# Mutating a minibinder against a bacterial GyrI-like domain-containing protein

The target was a bacterial GyrI-like domain-containing protein.

Target sequence: MEVKIEKFPPLRVAFVRHVGPYDQCEAAWHKLCSHSEIFGCCSCGDPEQLMIGVCHDDPDVVPPEKIRYDAGVTVSDDFQPPEGVEVQELQGGDYGVIVHYGSYDGLLADYKWFYNEWLPGSGRKARSGPTLEIYRNSPSDTPPEKLETEIRIPLRDA

Starting minibinder: GVEKYLKEIERLVKEYRKNKGNKKLRREIRKKIIDLMIEILEKGLATEESVERIYKLIRKTGDNLLYFAFYFLFRKKFGKGIPKLWKQ

Here is the predicted structure of the unmutated complex.
Amino acid sequence: MEVKIEKFPPLRVAFVRHVGPYDQCEAAWHKLCSHSEIFGCCSCGDPEQLMIGVCHDDPDVVPPEKIRYDAGVTVSDDFQPPEGVEVQELQGGDYGVIVHYGSYDGLLADYKWFYNEWLPGSGRKARSGPTLEIYRNSPSDTPPEKLETEIRIPLRDA
Amino acid sequence: GVEKYLKEIERLVKEYRKNKGNKKLRREIRKKIIDLMIEILEKGLATEESVERIYKLIRKTGDNLLYFAFYFLFRKKFGKGIPKLWKQ
């Protein structure tokens, strides 16, 4: 498994928060997608919008009923959220980047490998802040074994 | 019925495809297609048949955001009942 260290700009994300086990977030995504204005908000010249999961809590530490996950889409600086949708800014800087190939059930193993195996030998330290899941393709047209999820784990600057 | 919505989605998909490189117009079209899908769902017009027909139309766009919106809008109503629409 390969980790690339990349520097990213800050991201503005329109989101609906799910509180509870990470695998029960579908209602938050449905609520987000019911606001079509989110998907048309980017101005000319903006980068393509990203479907992004914002994972705030370590499931090994935080009780399942308190886990926070945000179902989100990147939006422009001037986007005004409708009622029921919030906006946050995700910090820019250095991230460890993994691309997960396969079912979402395998994502936890990648996180554990990163923190237990890669990070200690990397010379880098984790930064506080959420980990990010960028969903590169859709389950509507992609079988589970072909899904591609980009994981971004925040690092302290070198 | 659902036919008027499907005809409008088809018209919008054709316009989307004709306007490669016009990012602003494509974003506006995406929003309009999502609005129609929401309306189909709200009016109780979503069936396995109509949802499959929507997918066959929108897959011609190549628009990943539209595919995600389609998935999450209709999956909750049908749960595991939505047909598998994988390309392979």

All structures and effects described here were computed, and none was measured by experiment.

## Round 1: K31N and I34S

When we introduced K31N and I34S into the binder's second helix, we saw looser predicted binding. Lys31 had lain against the target's Ser36 and Glu37, and Ile34 against Ser36 and Phe39. Asn31 hydrogen-bonded to Ser36 but lost Glu37, while Ser34 no longer reached Phe39. Giving up a hydrophobic partner for that ring may have cost more than the hydrogen bonding returned. The starting design remained the baseline.

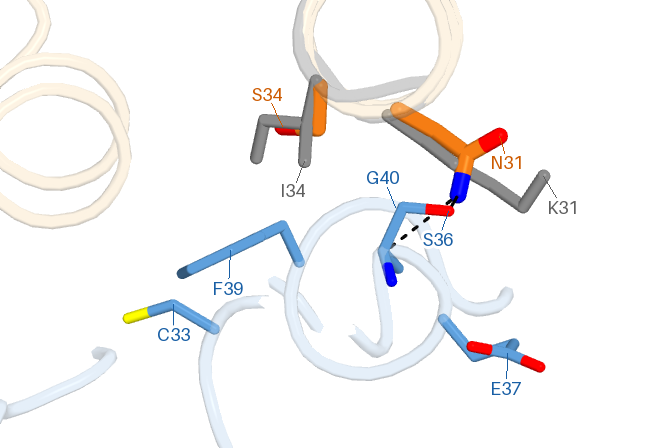
K31N and I34S near target Ser36, Glu37 and Phe39, with old side chains gray, new ones orange and target residues blue. In every panel, a dashed line is a polar contact in that particular model; only those that persist from model to model count as bonds in the text.

## Round 2: N64E and Y71A

For the N64E and Y71A variant, both in the fourth helix, the interface was predicted to bind worse. Asn64 had hydrogen-bonded to the backbone of target Arg136. Glu64 bonded to the Ser138 backbone instead, but brought its negative charge close to Asp141. Tyr71 had covered target Pro139 and Ser140, whereas alanine only grazed Ser140, and the pose shifted. Repulsion or lost packing could explain the drop, and neither mutation was kept.

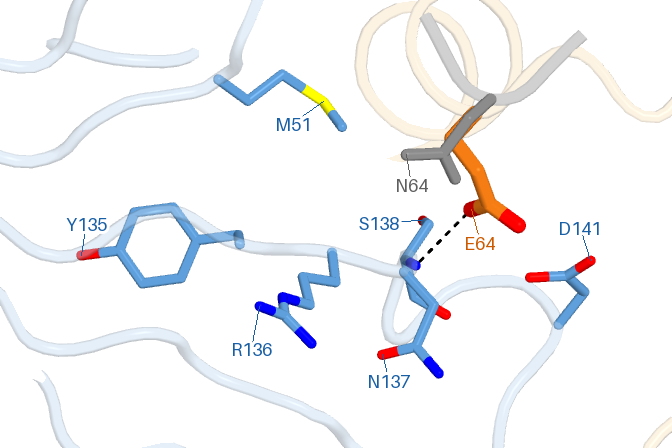
N64E beside the target stretch from Tyr135 to Ser138, and Asp141.

## Round 3: Y55H

Under Y55H, in the third helix, the predicted affinity hardly moved. Tyrosine had rested against target Asp141, and histidine hydrogen-bonded to both that residue and the Ser140 backbone. However, the pose shifted and the binder's Lys76 and Trp86 lost contacts, perhaps cancelling the gain. The baseline stood.

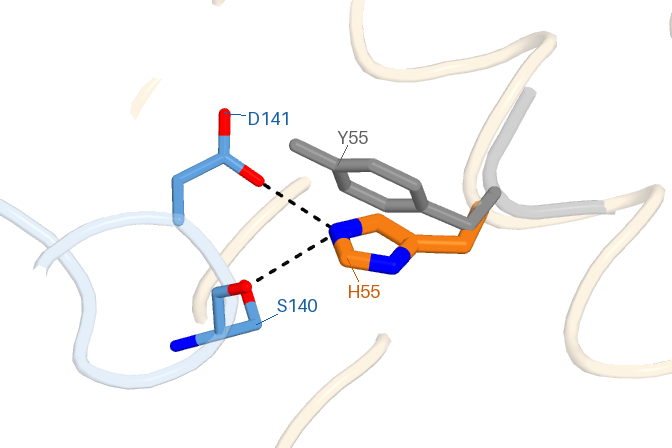
Y55H with target Ser140 and Asp141.

## Round 4: I38L and F68Y

With I38L and F68Y, we saw steady predicted binding. Leu38 met target Ser34 just as isoleucine had. Tyr68 kept phenylalanine's place among target Met51, Tyr135 and Asn137 to Pro139, adding hydrogen bonds to Tyr104 and the Asn137 backbone. A partly buried hydroxyl must give up water to make such bonds, which may be why nothing was gained. The pair was dropped.

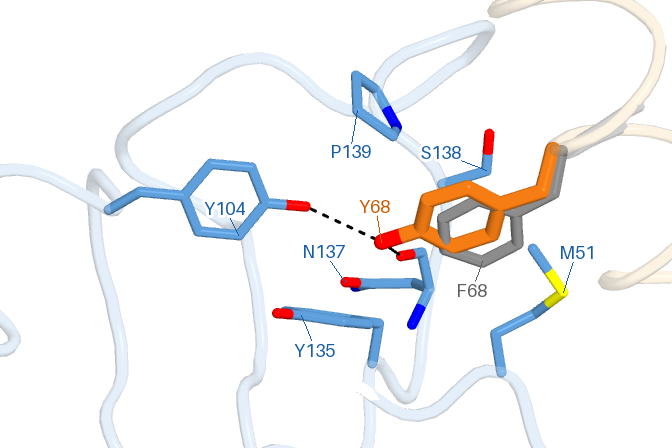
F68Y among target Met51, Tyr104, Tyr135 and Asn137 to Pro139.

## Round 5: I38D and L73M

The I38D and L73M variant was predicted to bind far worse and was discarded. Ile38 and Leu73 had touched neighbouring target helix residues, Ser34 and Cys33 respectively. The variant could not be placed reliably, so its contacts were unreadable. Putting a charge at a hydrophobic position seemed the likelier culprit, though it was not tested alone.

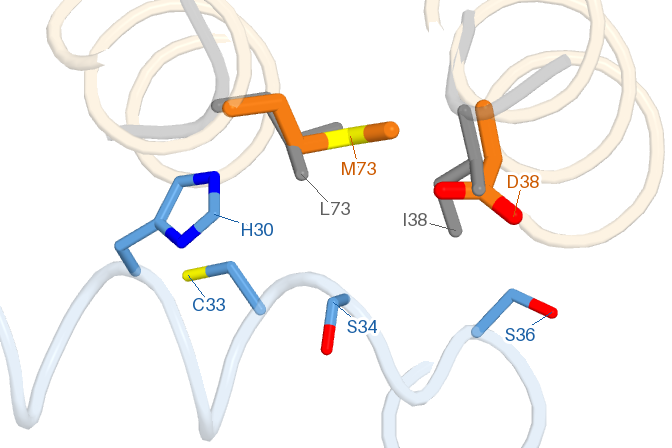
I38D and L73M near target Cys33, Ser34 and Ser36.

## Round 6: K87A

Under K87A, near the binder's C terminus, the modelled affinity stayed about level. The lysine had no stable contact with the target, and alanine merely brushed Tyr22 and Asp23. The position appeared peripheral, and the baseline was unchanged.

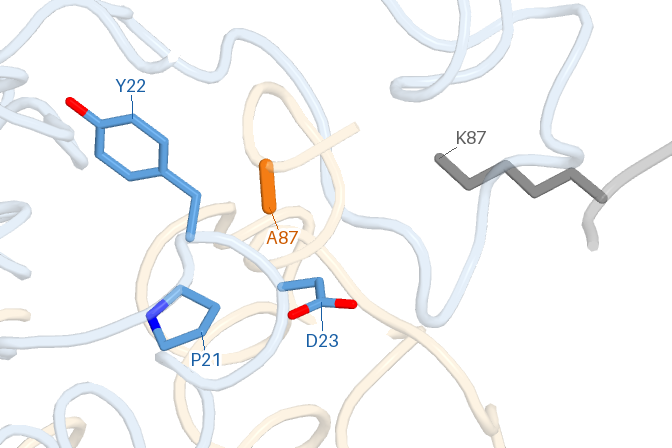
K87A near target Pro21, Tyr22 and Asp23, with the old binder laid onto the new pose.

## Round 7: I38Q and R75E

Introducing I38Q and R75E gave much looser predicted binding, and both were rejected. No trustworthy pose emerged. The binder's Arg75 had formed a salt bridge with target Glu26, so glutamate would presumably have been repelled. Position 38 had also turned polar beside target Ser34 again, consistent with a need for the hydrophobic character that leucine had preserved.

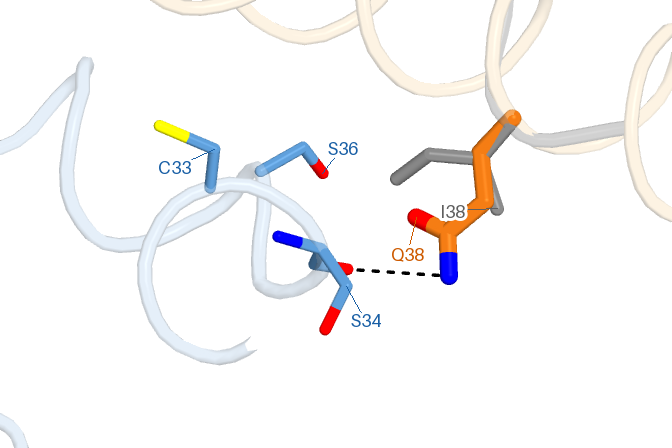
I38Q near target Cys33, Ser34 and Ser36.

## Round 8: K31A and F68M

For the K31A and F68M variant, the interface was predicted to bind better, and it became the baseline. Ala31 only skimmed target Ser36, Phe39 and Gly40, giving up lysine's contact with Glu37. Met68 retained target Met51, Tyr135 and Ser138 but released Asn137 and Pro139. Elsewhere, the binder's Arg27 gained hydrogen bonds to the Asp46 and Pro47 backbone, and its Asn64 switched from the Arg136 backbone to that of Tyr135. A smaller residue and a more flexible one may together have let the helices settle more comfortably.

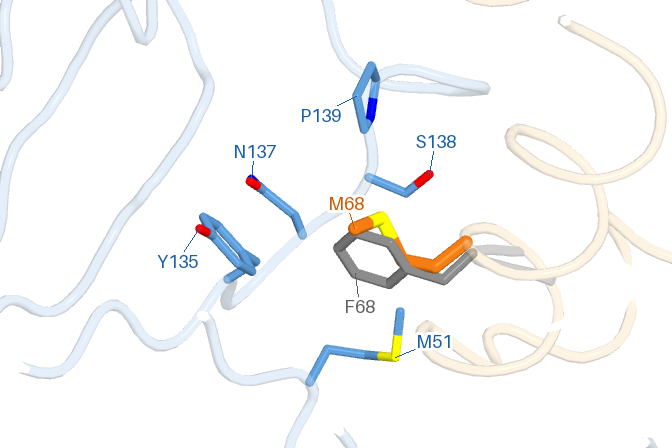
F68M with target Met51, Tyr135 and Asn137 to Pro139.

## Round 9: I34P and F70W

Under I34P and F70W, the predicted affinity fell steeply, and the baseline stood. Pro34 kept target Phe39 but lost Ser36, while Trp70 touched Ser140 as phenylalanine had. The pose shifted, parting the binder's Met68 from target Tyr135 and breaking the backbone hydrogen bond from its Tyr67 to Ser140. Proline cannot donate a helical hydrogen bond and may have distorted the second helix, although tryptophan's bulk could also have contributed.

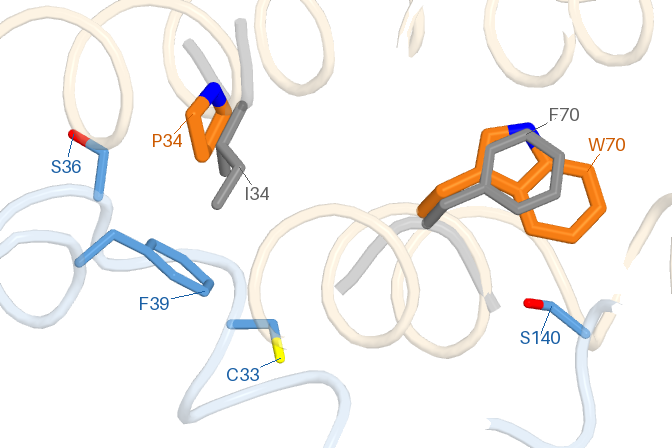
I34P and F70W with target Ser36, Phe39 and Ser140.

## Round 10: W86A

When we introduced W86A, predicted binding held steady, so the baseline did not change. Trp86 had spread across the target loop from Asp141 to Pro144, with a main-chain hydrogen bond to Ser140. Alanine kept no lasting contact. Extensive as it looked, this terminal interaction apparently contributed little.

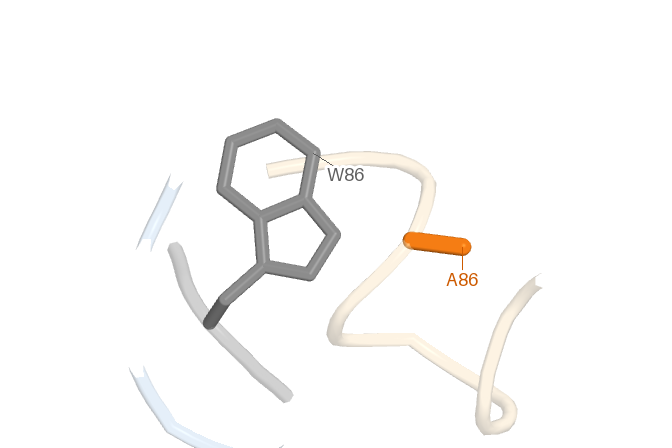
W86A, with the old binder laid onto the new pose and no target residue near enough to draw.

## Round 11: F72H and W86A

The F72H and W86A variant was predicted to bind better, and both mutations were carried forward. His72 sat against target Trp29 and Cys33 just as phenylalanine had, and Ala86 again let go of the loop. Since W86A alone had been neutral on the same baseline, the gain pointed to histidine. The contacts did not explain it: the binder even lost its Arg75 salt bridge to target Glu26.

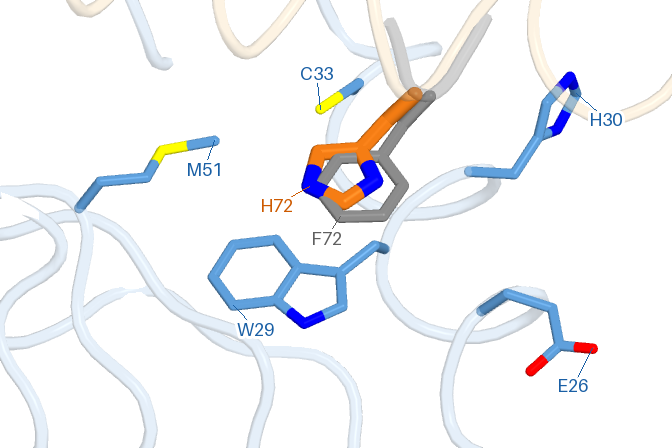
F72H near target Glu26, Trp29, His30 and Cys33.

## Round 12: K24R and A69T

Under K24R and A69T, the computed affinity was essentially unchanged, and neither was kept. Position 24 exchanged target Cys42 for Cys44. Thr69 added target Cys33 to alanine's contact with Phe39, suggesting room for a slightly larger residue. The salt bridge to Glu26 returned without any net benefit.

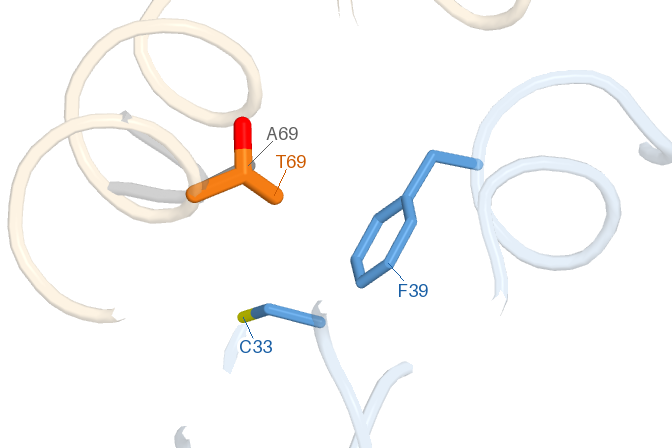
A69T with target Cys33 and Phe39.

## Round 13: Y55H and Y67A

With Y55H and Y67A, we saw tighter predicted binding, and the pair entered the baseline. Both tyrosines had leaned on target Asp141. His55 now hydrogen-bonded to it and to the Ser140 backbone, while the Ala67 backbone kept its bond to Ser138 and added Ser140. Y55H alone had been neutral on the starting design, so removing the ring at 67 may have let this loop approach and made the histidine useful. Y67A was never tested alone.

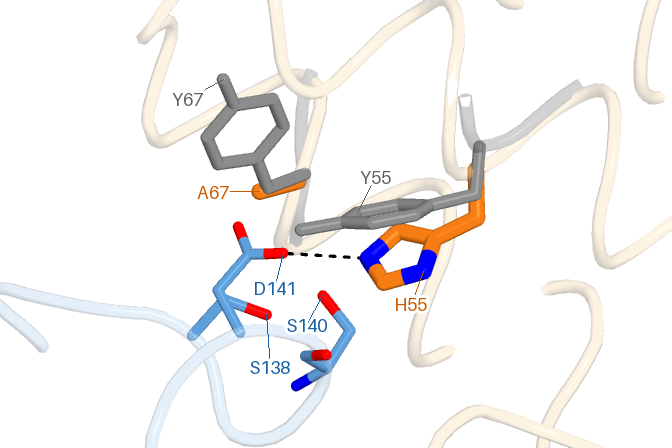
Y55H and Y67A with target Ser138, Ser140 and Asp141.

## Round 14: G81L

For the G81L variant, the interface was predicted to bind better, giving a new baseline. Neither glycine nor leucine made steady contact with the target, but the binder's Ile82 now reached Ser140 and its Ala86 reached Thr142. The effect was probably indirect, with leucine steadying the end of the fourth helix where glycine had allowed flexibility.

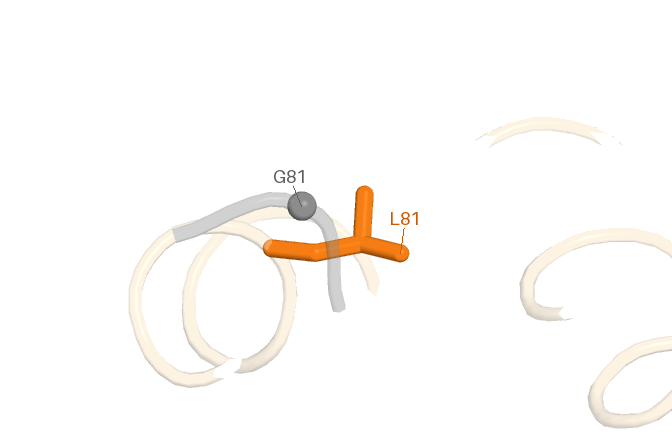
G81L, with no target residue near enough to draw.

## Round 15: R27K and L73N

Under R27K and L73N, the predicted affinity moved downward, and both were dropped. Arg27 had hydrogen-bonded to the backbone of target Asp46 and Pro47, whereas lysine kept only the contact with Gly40. The charge was the same, so arginine's branched hydrogen-bonding tip may have mattered. Asn73 still met target Cys33 and bonded to its backbone, but the loss of leucine's hydrophobic surface could also have hurt.

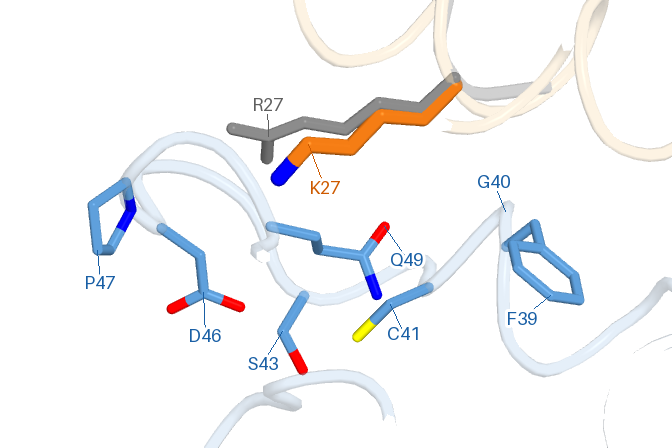
R27K near target Gly40, Asp46 and Pro47.

## Round 16: A67M and A69Q

Introducing A67M and A69Q gave far looser predicted binding, so the alanines stayed. Ala67 had lain with its backbone against target Ser138 and Ser140, and Ala69 against Cys33 and Phe39. The new pose was too uncertain to interpret. Tyrosine had been tolerated at 67 and threonine at 69, so a long, polar glutamine crowding Phe39 was the more plausible cause, though unproven.

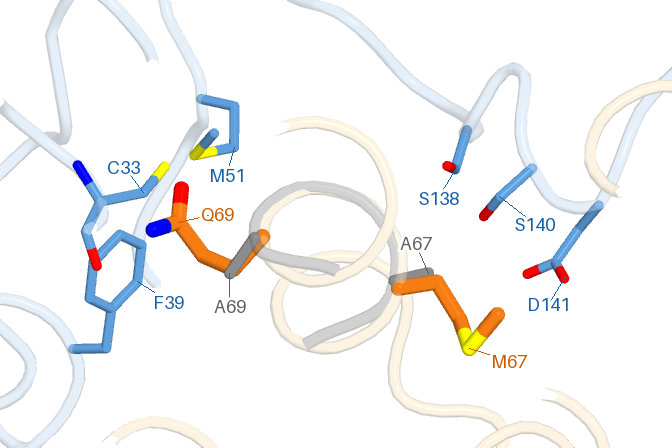
A67M and A69Q near target Cys33, Phe39, Ser138 and Ser140, with the variant laid onto the earlier design's pose.

## Round 17: D35Q

The D35Q variant was predicted to bind no differently and was not kept. Asp35 had been in only glancing contact with target Ser36, and glutamine hydrogen-bonded to it. That bond probably offered little over bonding to water.

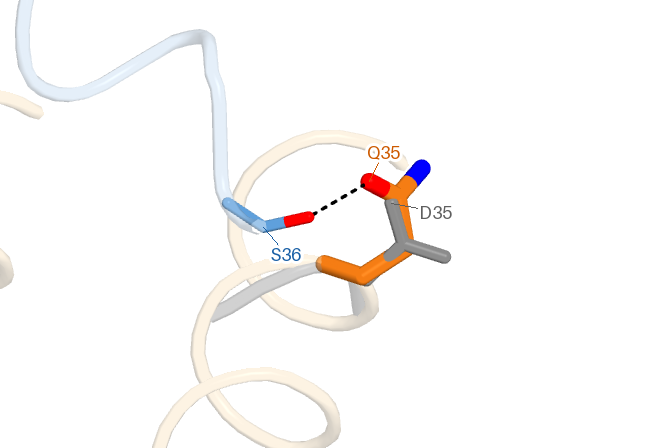
D35Q with target Ser36.

## Round 18: A31K and N64L

Under A31K and N64L, the predicted affinity did not move appreciably, and the baseline stood. Lys31 recovered target Ser36 and Glu37. Leu64 traded asparagine's hydrogen bond to the Tyr135 backbone for packing against Arg136 and Asn137. Both positions seemed tolerant, unless the effects cancelled.

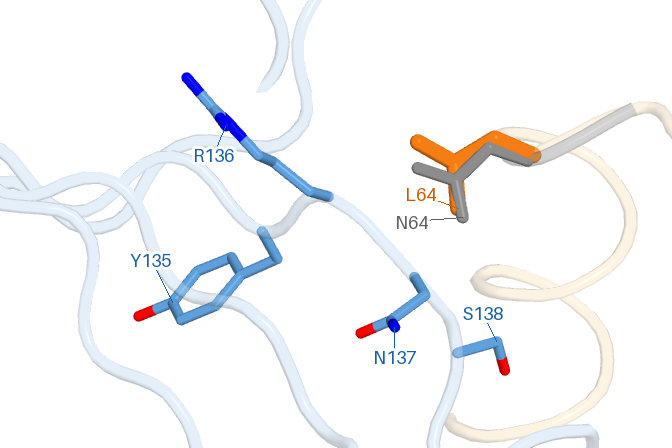
N64L beside target Tyr135 to Ser138.

## The final design

The best design came from round 14 and carried K31A, Y55H, Y67A, F68M, F72H, G81L and W86A. It was predicted to bind far better than the start, with a confidently modelled interface.

Final sequence: GVEKYLKEIERLVKEYRKNKGNKKLRREIRAKIIDLMIEILEKGLATEESVERIHKLIRKTGDNLLAMAFYHLFRKKFGKLIPKLAKQ

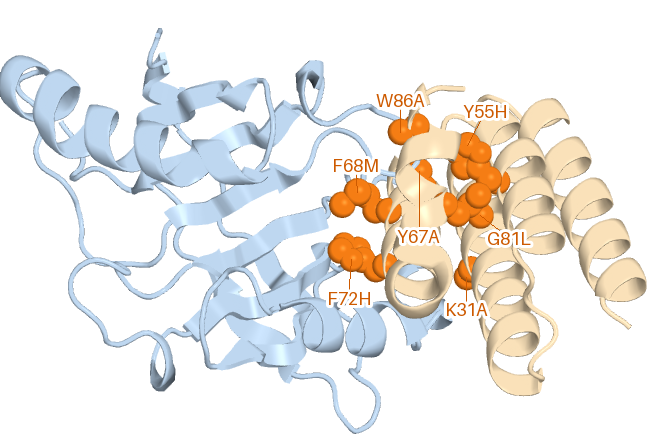
The final complex, with the target pale blue, the binder pale orange and the mutated side chains as orange spheres.

## What this target wants

The predictions favored a hydrophobic centre, with the binder's Ile34, Ile38, Leu65, small Ala69 and Leu73 covering the target surface around Cys33, Ser34 and Phe39. Beside it, they favored methionine at 68 against target Met51 and Tyr135, and histidine at 72 against Trp29.

At the edges, they favored hydrogen bonds to target loops. The binder's Arg27 bonded to the Asp46 and Pro47 backbone, its Arg30 to Gln49, and its His55 and Ala67 to the Ser138 to Asp141 stretch. Leucine at 81 was preferred to glycine, probably for helix stability, while Trp86 was dispensable.

The designs that scored poorly suggested avoiding polar residues at 34, 38 and 73, proline at 34, a long polar side chain at 69, lysine at 27, alanine at 71, and acids facing target Glu26 or Asp141. Each of these came in a paired mutation, so the individual blame remained an inference.